Mutating a minibinder against a putative outer surface protein from Hyphomonas

Target sequence: MYFTAPSSAQQGDRIQVTVNGLPNGTEGVKFITSGNSGIDIVTASGGSASFTISLDLPGTTTIEAIAQDKYGGTLASISHAISVKDKSFDAAAAPLHRFGMGGSLSGISEAIVGTLTDIYAQGSGEAEQVEFSASNADMGWMMPVQISPGGSTSASVRLNSEGTATIYAKFMDKLGNVLGQASHAIRVVADPAKKQGSTDLAALMNSRAEDILRRLGNKS

Starting binder sequence: SPSLEAFDLDQFSAVMRAVENGDFKEVEKILSKMSQEQFDAHFDMFYLIMDSVDEVPEEEREAFEKFVKFSLQIFRETYREIQKRRKAQ

The two are predicted to dock like this:
């Protein structure tokens, strides 16, 4: 097994990491990345597996690749280190909204479906207008809201669909030039009073399994 | 070729609920009663779901794929522990 990946990168780079020469019987590769949460399992194909990572933290990022059989048994493992350089600020080369120069969003991270909640925008620097939008959620009429420089505002959002609701804010100066954008994600789950356990993801797994069974004709 | 004849949707549902609730003792309890044919069918279902994550709406896809991968890892770890115990007896 060996990596095909850079040994150095700049903060903010997106890179592809590939592990090659996988042992016979490898079904997937588990990638464990320092500084990131969660578990990423990539299906092996042709003796290789690849995934893409964003290198958002400066310093050393360590990536462990664990080759696994169908049952999750470890067949082999290796590690690779990437030196992530602190990105020296270059205002002429960087998009302004990537540095949060316009402002930020905050609010709840999880809610029961049907919740009406406020999302708070904090302007920074020269922001004098905020334009809200949403995916997988309802906001009322979304005209740009005027704010004082460094001021704050809020918008109400109705979380009427299970899944991920994402709220966007475009921060603008007095003339409407975009200074930056921010987003805030809310996990919207089923009402726990209607189900054992408070989850839409387990229900979605079961719905997918049922659809697969239906397509294959295993159960009518 | 995947064979889903030994797959049990109610059993799968109970495991997925236990994983979402963080009740890994319940996961072990359910899996400890499975035959090898049931294990194989349930593993095959996980891979079929993973091969079709693009059929989930884009807004839900990242969270769903993360949960599928997490659930599969829990299922594998529990399976390996059960097999070690069966061999040690």
């Amino acid at each position: 097994m060996y990596f095909t990946a850079p040994s150095s990168a700049q903060q903010g780079d997106r890179i592809q990491v590939t592990v090659n020469g996988l042992p016979n019987g490898t079904e997937g590769v588990k990638f464990i990345t320092s500084g990131n949460s969660g578990i990423d399992i990539v299906t092996a194909s042709g003796g290789s597996a690849s995934f893409t990572i964003s290198l958002d933290l400066p310093g050393t990022t360590t990536i462990e690749a664990i080759a696994q059989d169908k049952y999750g048994g470890t067949l082999a493992s290796i590690s690779h280190a990437i030196s992530v350089k602190d990105k020296s600020f270059d205002a002429a080369a960087a998009p302004l909204h990537r540095f949060g120069m316009g402002g930020s969003l905050s609010g709840i991270s999880e809610a029961i479906v049907g919740t009406l909640t406020d999302i708070y925008a904090q302007g920074s620097g020269e922001a004098e207008q905020v334009e809200f939008s949403a995916s997988n959620a309802d906001m009322g009429w979304m005209m740009p809201v005027q704010i004082s420089p460094g001021g704050s505002t809020s918008a109400s959002v109705r979380l009427n669909s299970e899944g991920t609701a994402t709220i966007y804010a475009k921060f603008m100066d007095k003339l409407g030039n975009v200074l930056g954008q921010a987003s805030h994600a809310i996990r919207v789950v089923a009402d726990p009073a209607k189900k054992q356990g408070s989850t839409d993801l387990a229900a979605l797994m079961n719905s997918r399994a049922e659809d697969i069974l239906r397509r294959l004709g295993n159960k009518s | 070729s995947p064979s889903l004849e030994a797959f049990d949707l109610d059993q799968f549902s109970a495991v997925m609920r236990a994983v979402e609730n963080g009740d890994f003792k319940e996961v072990e309890k359910i899996l400890s009663k499975m035959s090898q044919e049931q294990f194989d069918a349930h593993f095959d279902m996980f891979y079929l779901i993973m091969d079709s994550v693009d059929e989930v709406p884009e807004e839900e896809r990242e969270a769903f794929e993360k949960f599928v991968k997490f659930s599969l890892q829990i299922f594998r770890e529990t399976y390996r522990e059960i097999q070690k115990r069966r061999k040690a007896q």

Every structure and outcome here is a computational prediction, and none has been tested by experiment.

1. The first mutant is L48Y. Binder L48, in helix 3, rests against target I212. How does predicted binding shift, if at all, relative to the template (the best design so far, here the starting binder)? Result: It does not shift appreciably, and the template stays. Tyrosine keeps I212 and also reaches target L216, so there seems to be room for a larger side chain but little reward for it.

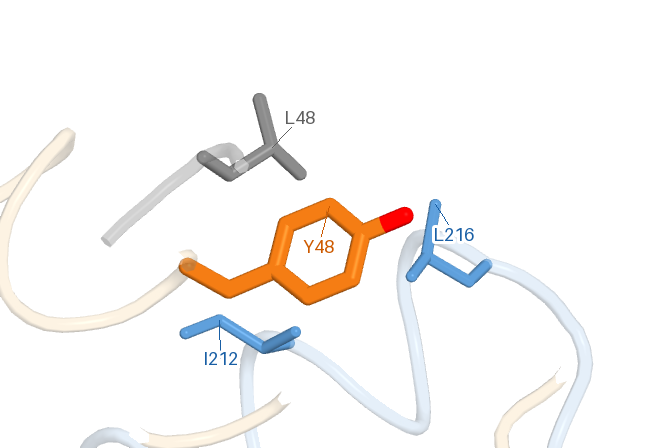
L48Y beside target I212 and L216, with the old side chain gray, the new one orange and target residues blue, as in all the close-ups. In every panel, a dashed line is a polar contact in that particular model; the text goes by what most predictions agree on, which may be fewer bonds.

2. Say we introduce E77N in binder helix 4, where E77 has no lasting contact with the target. Is the prediction a gain, a loss or no real change? Result: A large gain, and this mutant becomes the template. N77 hydrogen-bonds to the backbone of target W141 and lies against the W141–M143 loop. Elsewhere, binder F24 meets target D138 and the backbone of binder V19 bonds to target R158. A short, neutral amide probably suits this largely nonpolar loop better than a charged glutamate, letting a broader interface form.

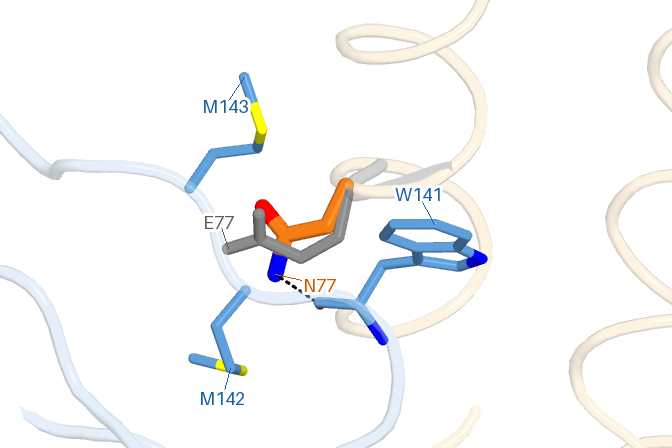
E77N with target W141, M142 and M143, the old binder superimposed on the new pose.

3. Binder R17, in helix 1, forms a salt bridge with target D200. Is R17F predicted to be a stronger or weaker binder than the template? Result: Weaker, so it is set aside. The ring settles against target A202 and A203, but the salt bridge is gone. Contact with these small alanines is probably poor compensation for a charge pair.

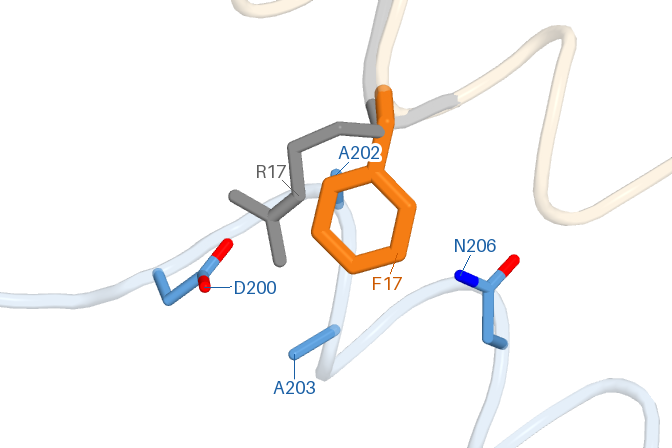
R17F with target D200, A202, A203 and N206.

4. Binder L9 in helix 1 leans on target E210, and binder I74 in helix 4 on target G140. Does L9K/I74F favour or disfavour binding in the model? Result: It strongly disfavours binding and is dropped. K9 only grazes E210, forming no salt bridge despite the opposite charges, while F74 still meets G140. Lost leucine packing or a ring crowding the glycine loop could be responsible, but the pair cannot tell us which.

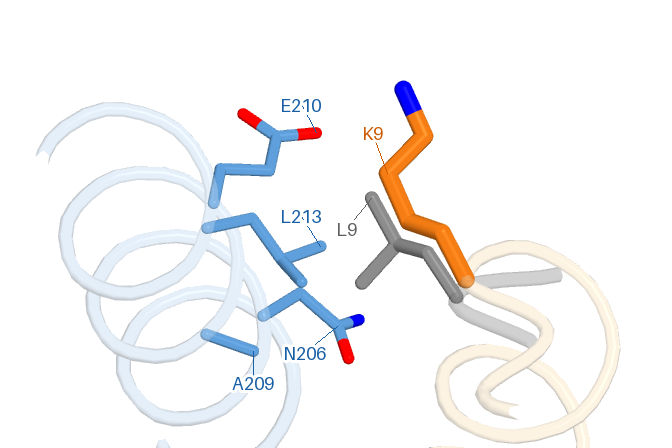
The L9K mutation of L9K/I74F, with target N206, A209, E210 and L213.

5. Binder K25, in helix 2, makes no consistent contact with the target. Is K25D predicted to strengthen or weaken binding? Result: Neither; predicted binding stays about the same, and the template is unchanged. D25 also stays clear of the target, which probably explains why reversing the charge matters so little.

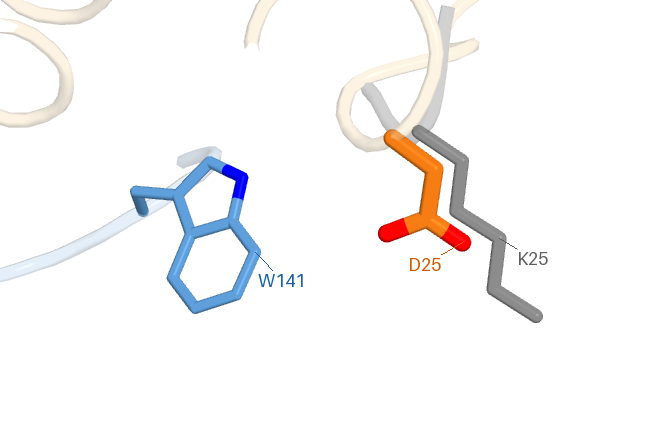
K25D with target W141.

6. Binder F70, in helix 4, sits among target L116, D138, M139, S156, V157 and R158. How, if at all, does F70V shift predicted binding? Result: It shifts sharply downward, and F70 stays. Valine loses that whole patch and touches target I39 instead, while the backbone bond from binder V19 to target R158 disappears. Being hydrophobic is apparently not enough here, and the broad ring seems needed to span the target's strands and neighbouring loop.

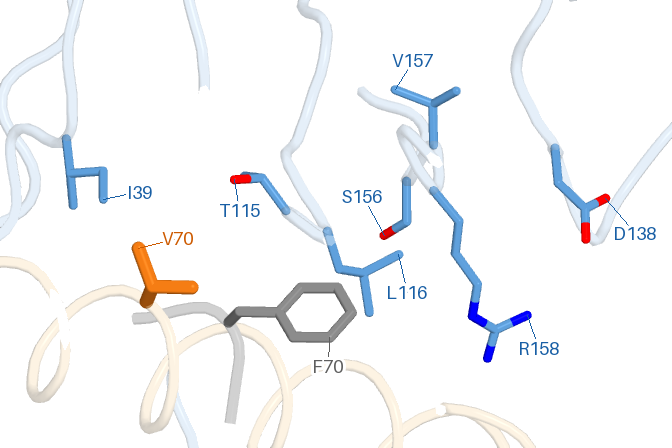
F70V with target I39, T115, L116, D138, S156, V157 and R158.

7. Binder E20, in helix 1, touches target A202 and hydrogen-bonds to its backbone. It also makes a backbone hydrogen bond with target R158 and lies near the like charge of target D200. Say we make E20V: a predicted gain, a loss or no real change? Result: A loss, and it is not kept. V20 retains the R158 bond and touches A202, but no longer bonds to the A202 backbone. Removing the repulsion does not pay, perhaps because this charged patch prefers a long polar side chain to a branched, nonpolar one.

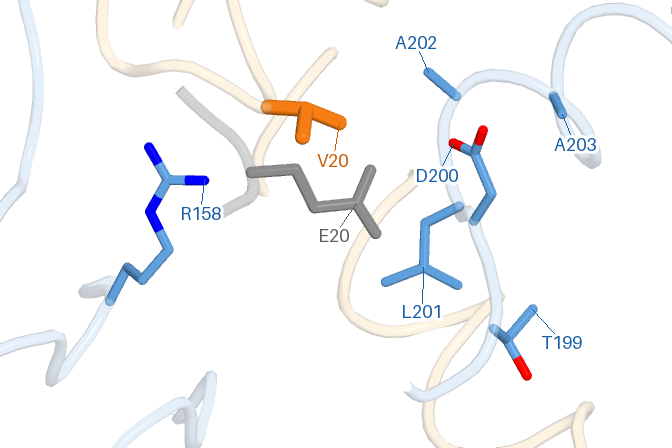
E20V with target R158 and T199 through A203.

8. Binder F46, in helix 3, presses against target M205. Is F46N expected to bind more strongly or more weakly than the template? Result: Neither; it is about on par, and the template stands. N46 only brushes M205. Other binder residues, including F12, M16 and I49, also cover that methionine, which may make this ring dispensable.

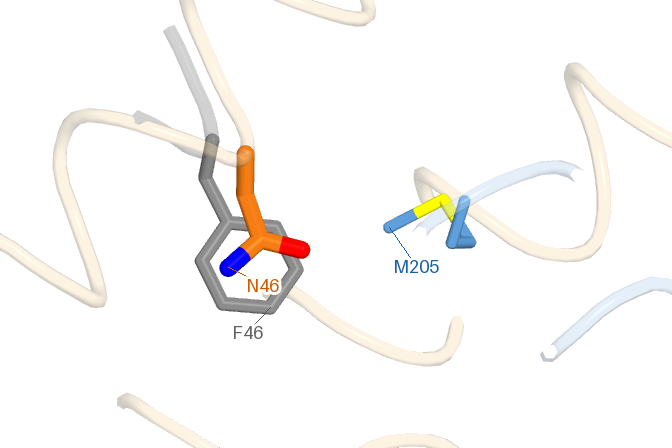
F46N with target M205, the old binder superimposed on the new pose.

9. Binder D40 in helix 3 hydrogen-bonds to target Y71, while binder L72 in helix 4 makes only glancing contact with target I41. Does the model find D40F/L72N favourable or unfavourable for binding? Result: Favourable, and both mutations enter the template. Neither new residue holds a contact with the target. Binder Q36 and F43 also let go of target Y71 and K70, respectively, while binder I49 regains target R208. The K70–Y71 patch thus looks unnecessary, but the contacts do not clearly explain the gain, and neither mutation can be credited alone.

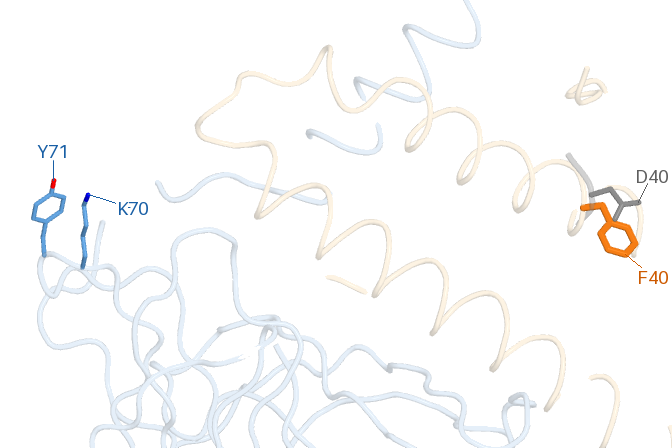
The D40F mutation of D40F/L72N, with target K70 and Y71.

10. Binder I49, in helix 3, nestles among M205, R208, A209 and I212 of a target helix. Should we expect I49W to strengthen or weaken binding? Result: It is predicted to weaken binding greatly and is discarded. Tryptophan hydrogen-bonds to the M205 backbone and still touches M205 and R208, but loses A209 and I212. Binder F12, F67 and F70 also lose some packing. The indole is probably too bulky for this site and displaces the surrounding helices.

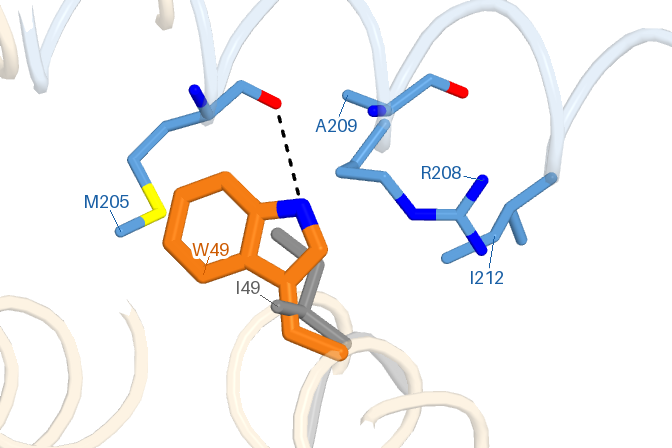
I49W with target M205, R208, A209 and I212.

11. Binder E81, in helix 4, lies against target W141. Which way, if any, does E81R move predicted binding? Result: Upward, and R81 is carried forward in the template. Arginine lies against the same tryptophan, while binder N77 gives up its packing there. With no new partner to explain the gain, a plausible reason is that a positive guanidinium suits the electron-rich indole face better than a carboxylate does.

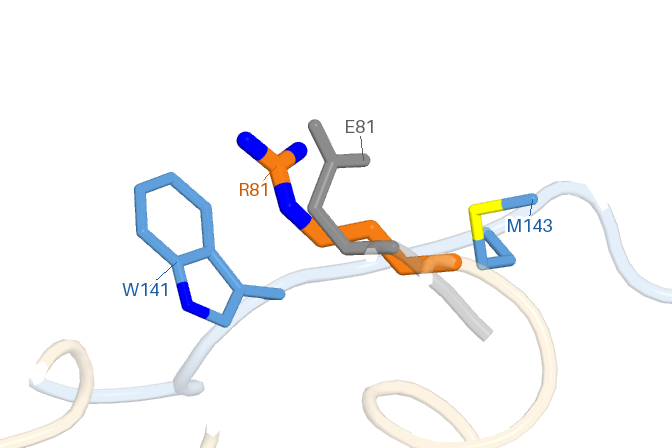
E81R with target W141 and M143.

12. In binder helix 4, K69 forms a salt bridge with target D118 and a hydrogen bond with target S154, and R81 rests on target W141. Say we build K69Y/R81S: does the model show a gain, a loss or no real change? Result: A large loss, so the template keeps both original residues. Y69 loses its partners and only skims target S156, while S81 touches target W141 and M143. Giving up the lysine's polar bonds is a likely cost, but the arginine is removed too, so their shares are unknown.

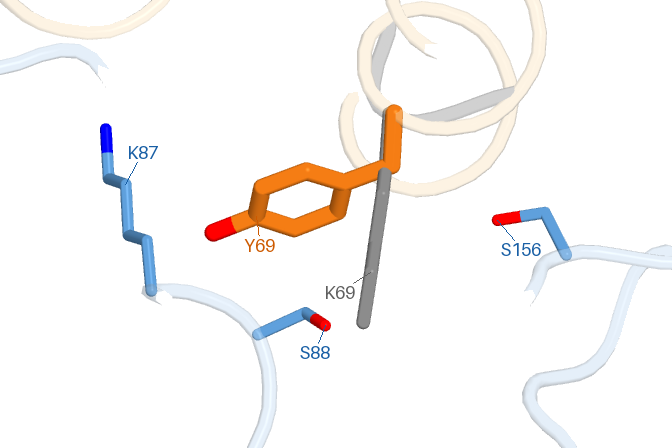
The K69Y mutation of K69Y/R81S, with target K87, S88 and S156, the old binder superimposed on the new pose.

13. In the present template, binder E20 forms a salt bridge with target R158 while lying near target D200, and binder F46 touches target M205. Is E20K/F46L a stronger or weaker binder in the prediction? Result: Neither; it roughly matches the template and is not adopted. K20 pairs with D200 instead, keeping the backbone bond to R158, and L46 still touches M205. One salt bridge seems to replace another, suggesting that position 20 accepts either charge, although the two mutations could be offsetting each other.

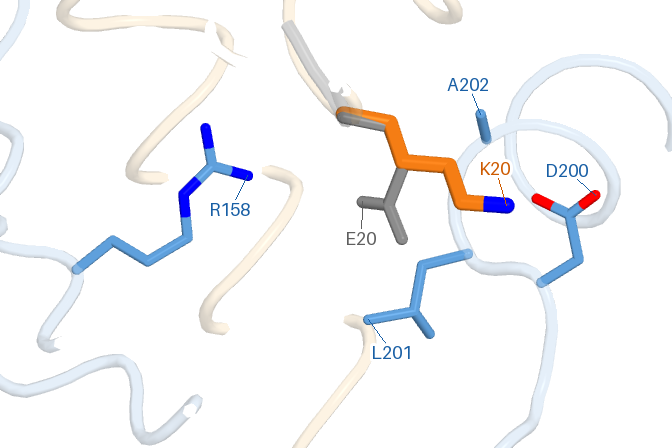
The E20K mutation of E20K/F46L, with target R158, D200, L201 and A202.

14. Binder Q73, in helix 4, hydrogen-bonds to the backbones of target M139 and S156 and lies against target M142. Is Q73N predicted to favour or disfavour binding? Result: It disfavours binding by a wide margin, and Q73 is retained. N73 keeps no firm hold on the target, and binder N77 and R80 lose target M143. The amide is the same but sits one methylene closer to the helix, probably too short a reach to bridge loop and strand.

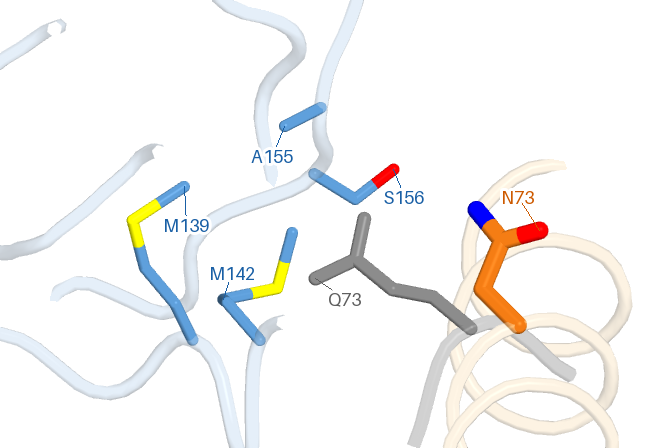
Q73N with target M139, M142, A155 and S156.

15. Binder N77 now rests against target M142 and M143. Is N77W predicted to strengthen or weaken binding? Result: It is predicted to weaken it markedly, so N77 stays. Tryptophan reaches target F132, M139, W141, V145 and A155, but leaves M142 and M143, and binder Q73 loses its packing against M142. Despite the wider hydrophobic contact, the ring probably disturbs a loop arrangement that the small asparagine allows.

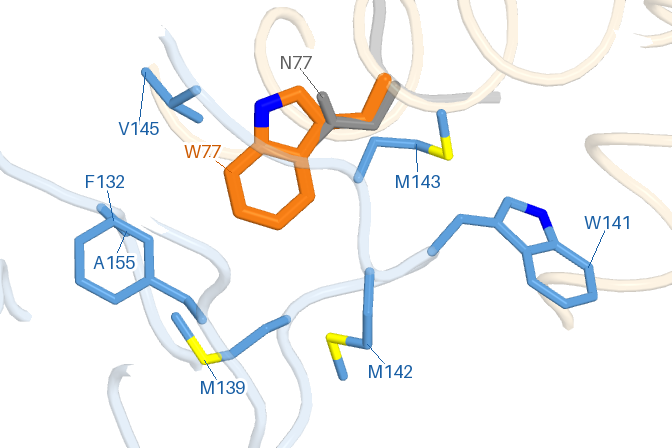
N77W with target F132, M139, W141, M142, M143, V145 and A155.

16. Binder L48 touches target I212, and binder E60, in helix 4, hydrogen-bonds to target T199. Does predicted binding shift with L48R/E60K, and if so, how? Result: It does not really shift, and the template remains. R48 reaches target I212 and L216, as tyrosine did, while K60 loses the hydrogen bond and scarcely meets T199. Both positions look tolerant, though opposing effects cannot be excluded.

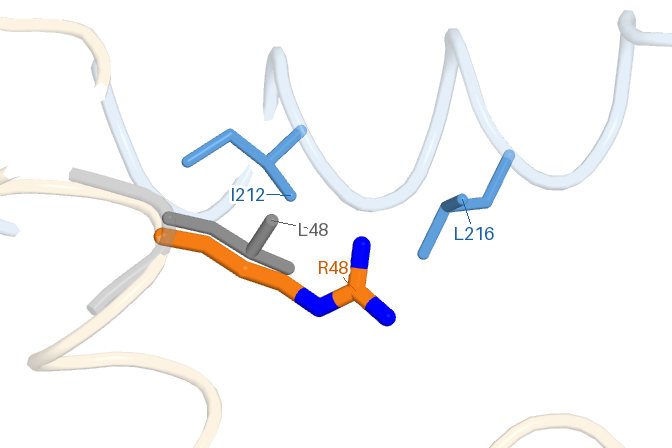
The L48R mutation of L48R/E60K, with target I212 and L216.

17. Binder F70 covers target L116, D138, S156, V157 and R158 in this template. Say we introduce F70R: is the computed outcome a gain, a loss or no real change? Result: A large loss, and it is not carried forward. R70 finds no stable partner, not even D138. Binder V19 and E20 lose bonds to target R158, and binder K66 leaves target L116. Together with F70V, this suggests that the site needs a side chain that is both large and nonpolar.

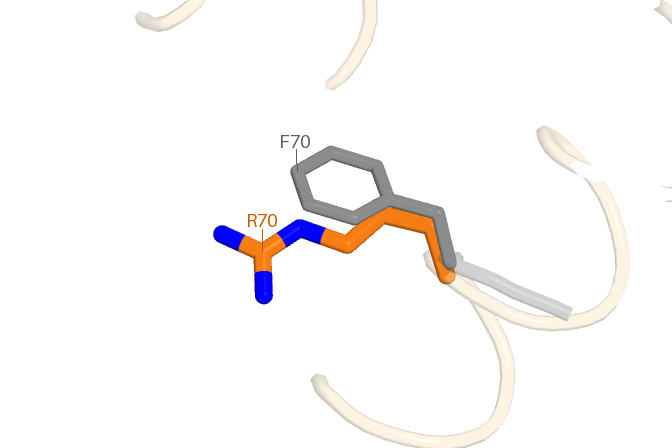
F70R, the old binder superimposed on the new pose, with no target residue near enough to draw.

The best design overall is D40F/L72N/E77N/E81R. It is predicted to bind far better than the starting binder, and its interface is modelled with confidence.

Final binder sequence: SPSLEAFDLDQFSAVMRAVENGDFKEVEKILSKMSQEQFFAHFDMFYLIMDSVDEVPEEEREAFEKFVKFSNQIFRNTYRRIQKRRKAQ

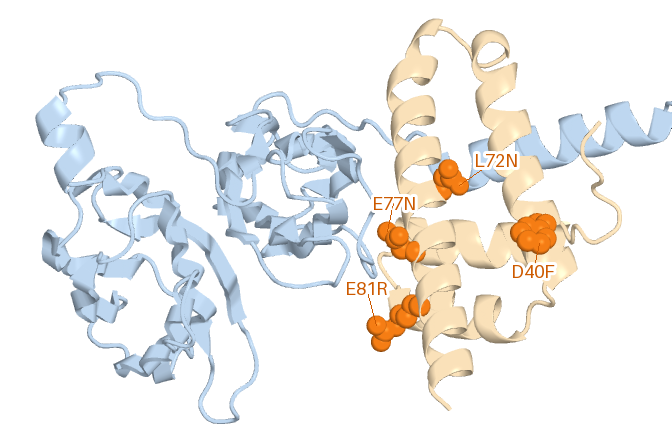
The final complex, with the target pale blue, the binder pale orange and the side chains that differ from the start shown as orange spheres.

What does this target want from a binder? Along the target helix from L201 to L216, the predictions favour a hydrophobic surface, supplied here by binder F7, F12, M16, M45, I49, F64 and F67. Of these, only I49 is mutated, and its compact side chain fares much better than tryptophan. Nearby, the predictions favour binder R17 paired with target D200, and a long charged residue at binder position 20, between target R158 and D200.

Against the target's strands and its D138–P144 loop, the predictions favour a precise fit from binder helix 4: an aromatic ring at 70, glutamine's reach to the target backbone at 73, a small neutral amide at 77 and arginine against target W141 at 81. Binder K69, paired with target D118, and binder L9 and I74 are also worth keeping, though the evidence comes only from double mutants. F40 and N72 are favoured as a pair, for unclear reasons.

Binder positions 25, 46, 48 and probably 60 appear forgiving. The changes to avoid, according to the predictions, are shrinking or charging position 70, shortening 73, forcing tryptophan into 49 or 77, and replacing the charged residues at 17 or 20 with hydrophobic ones.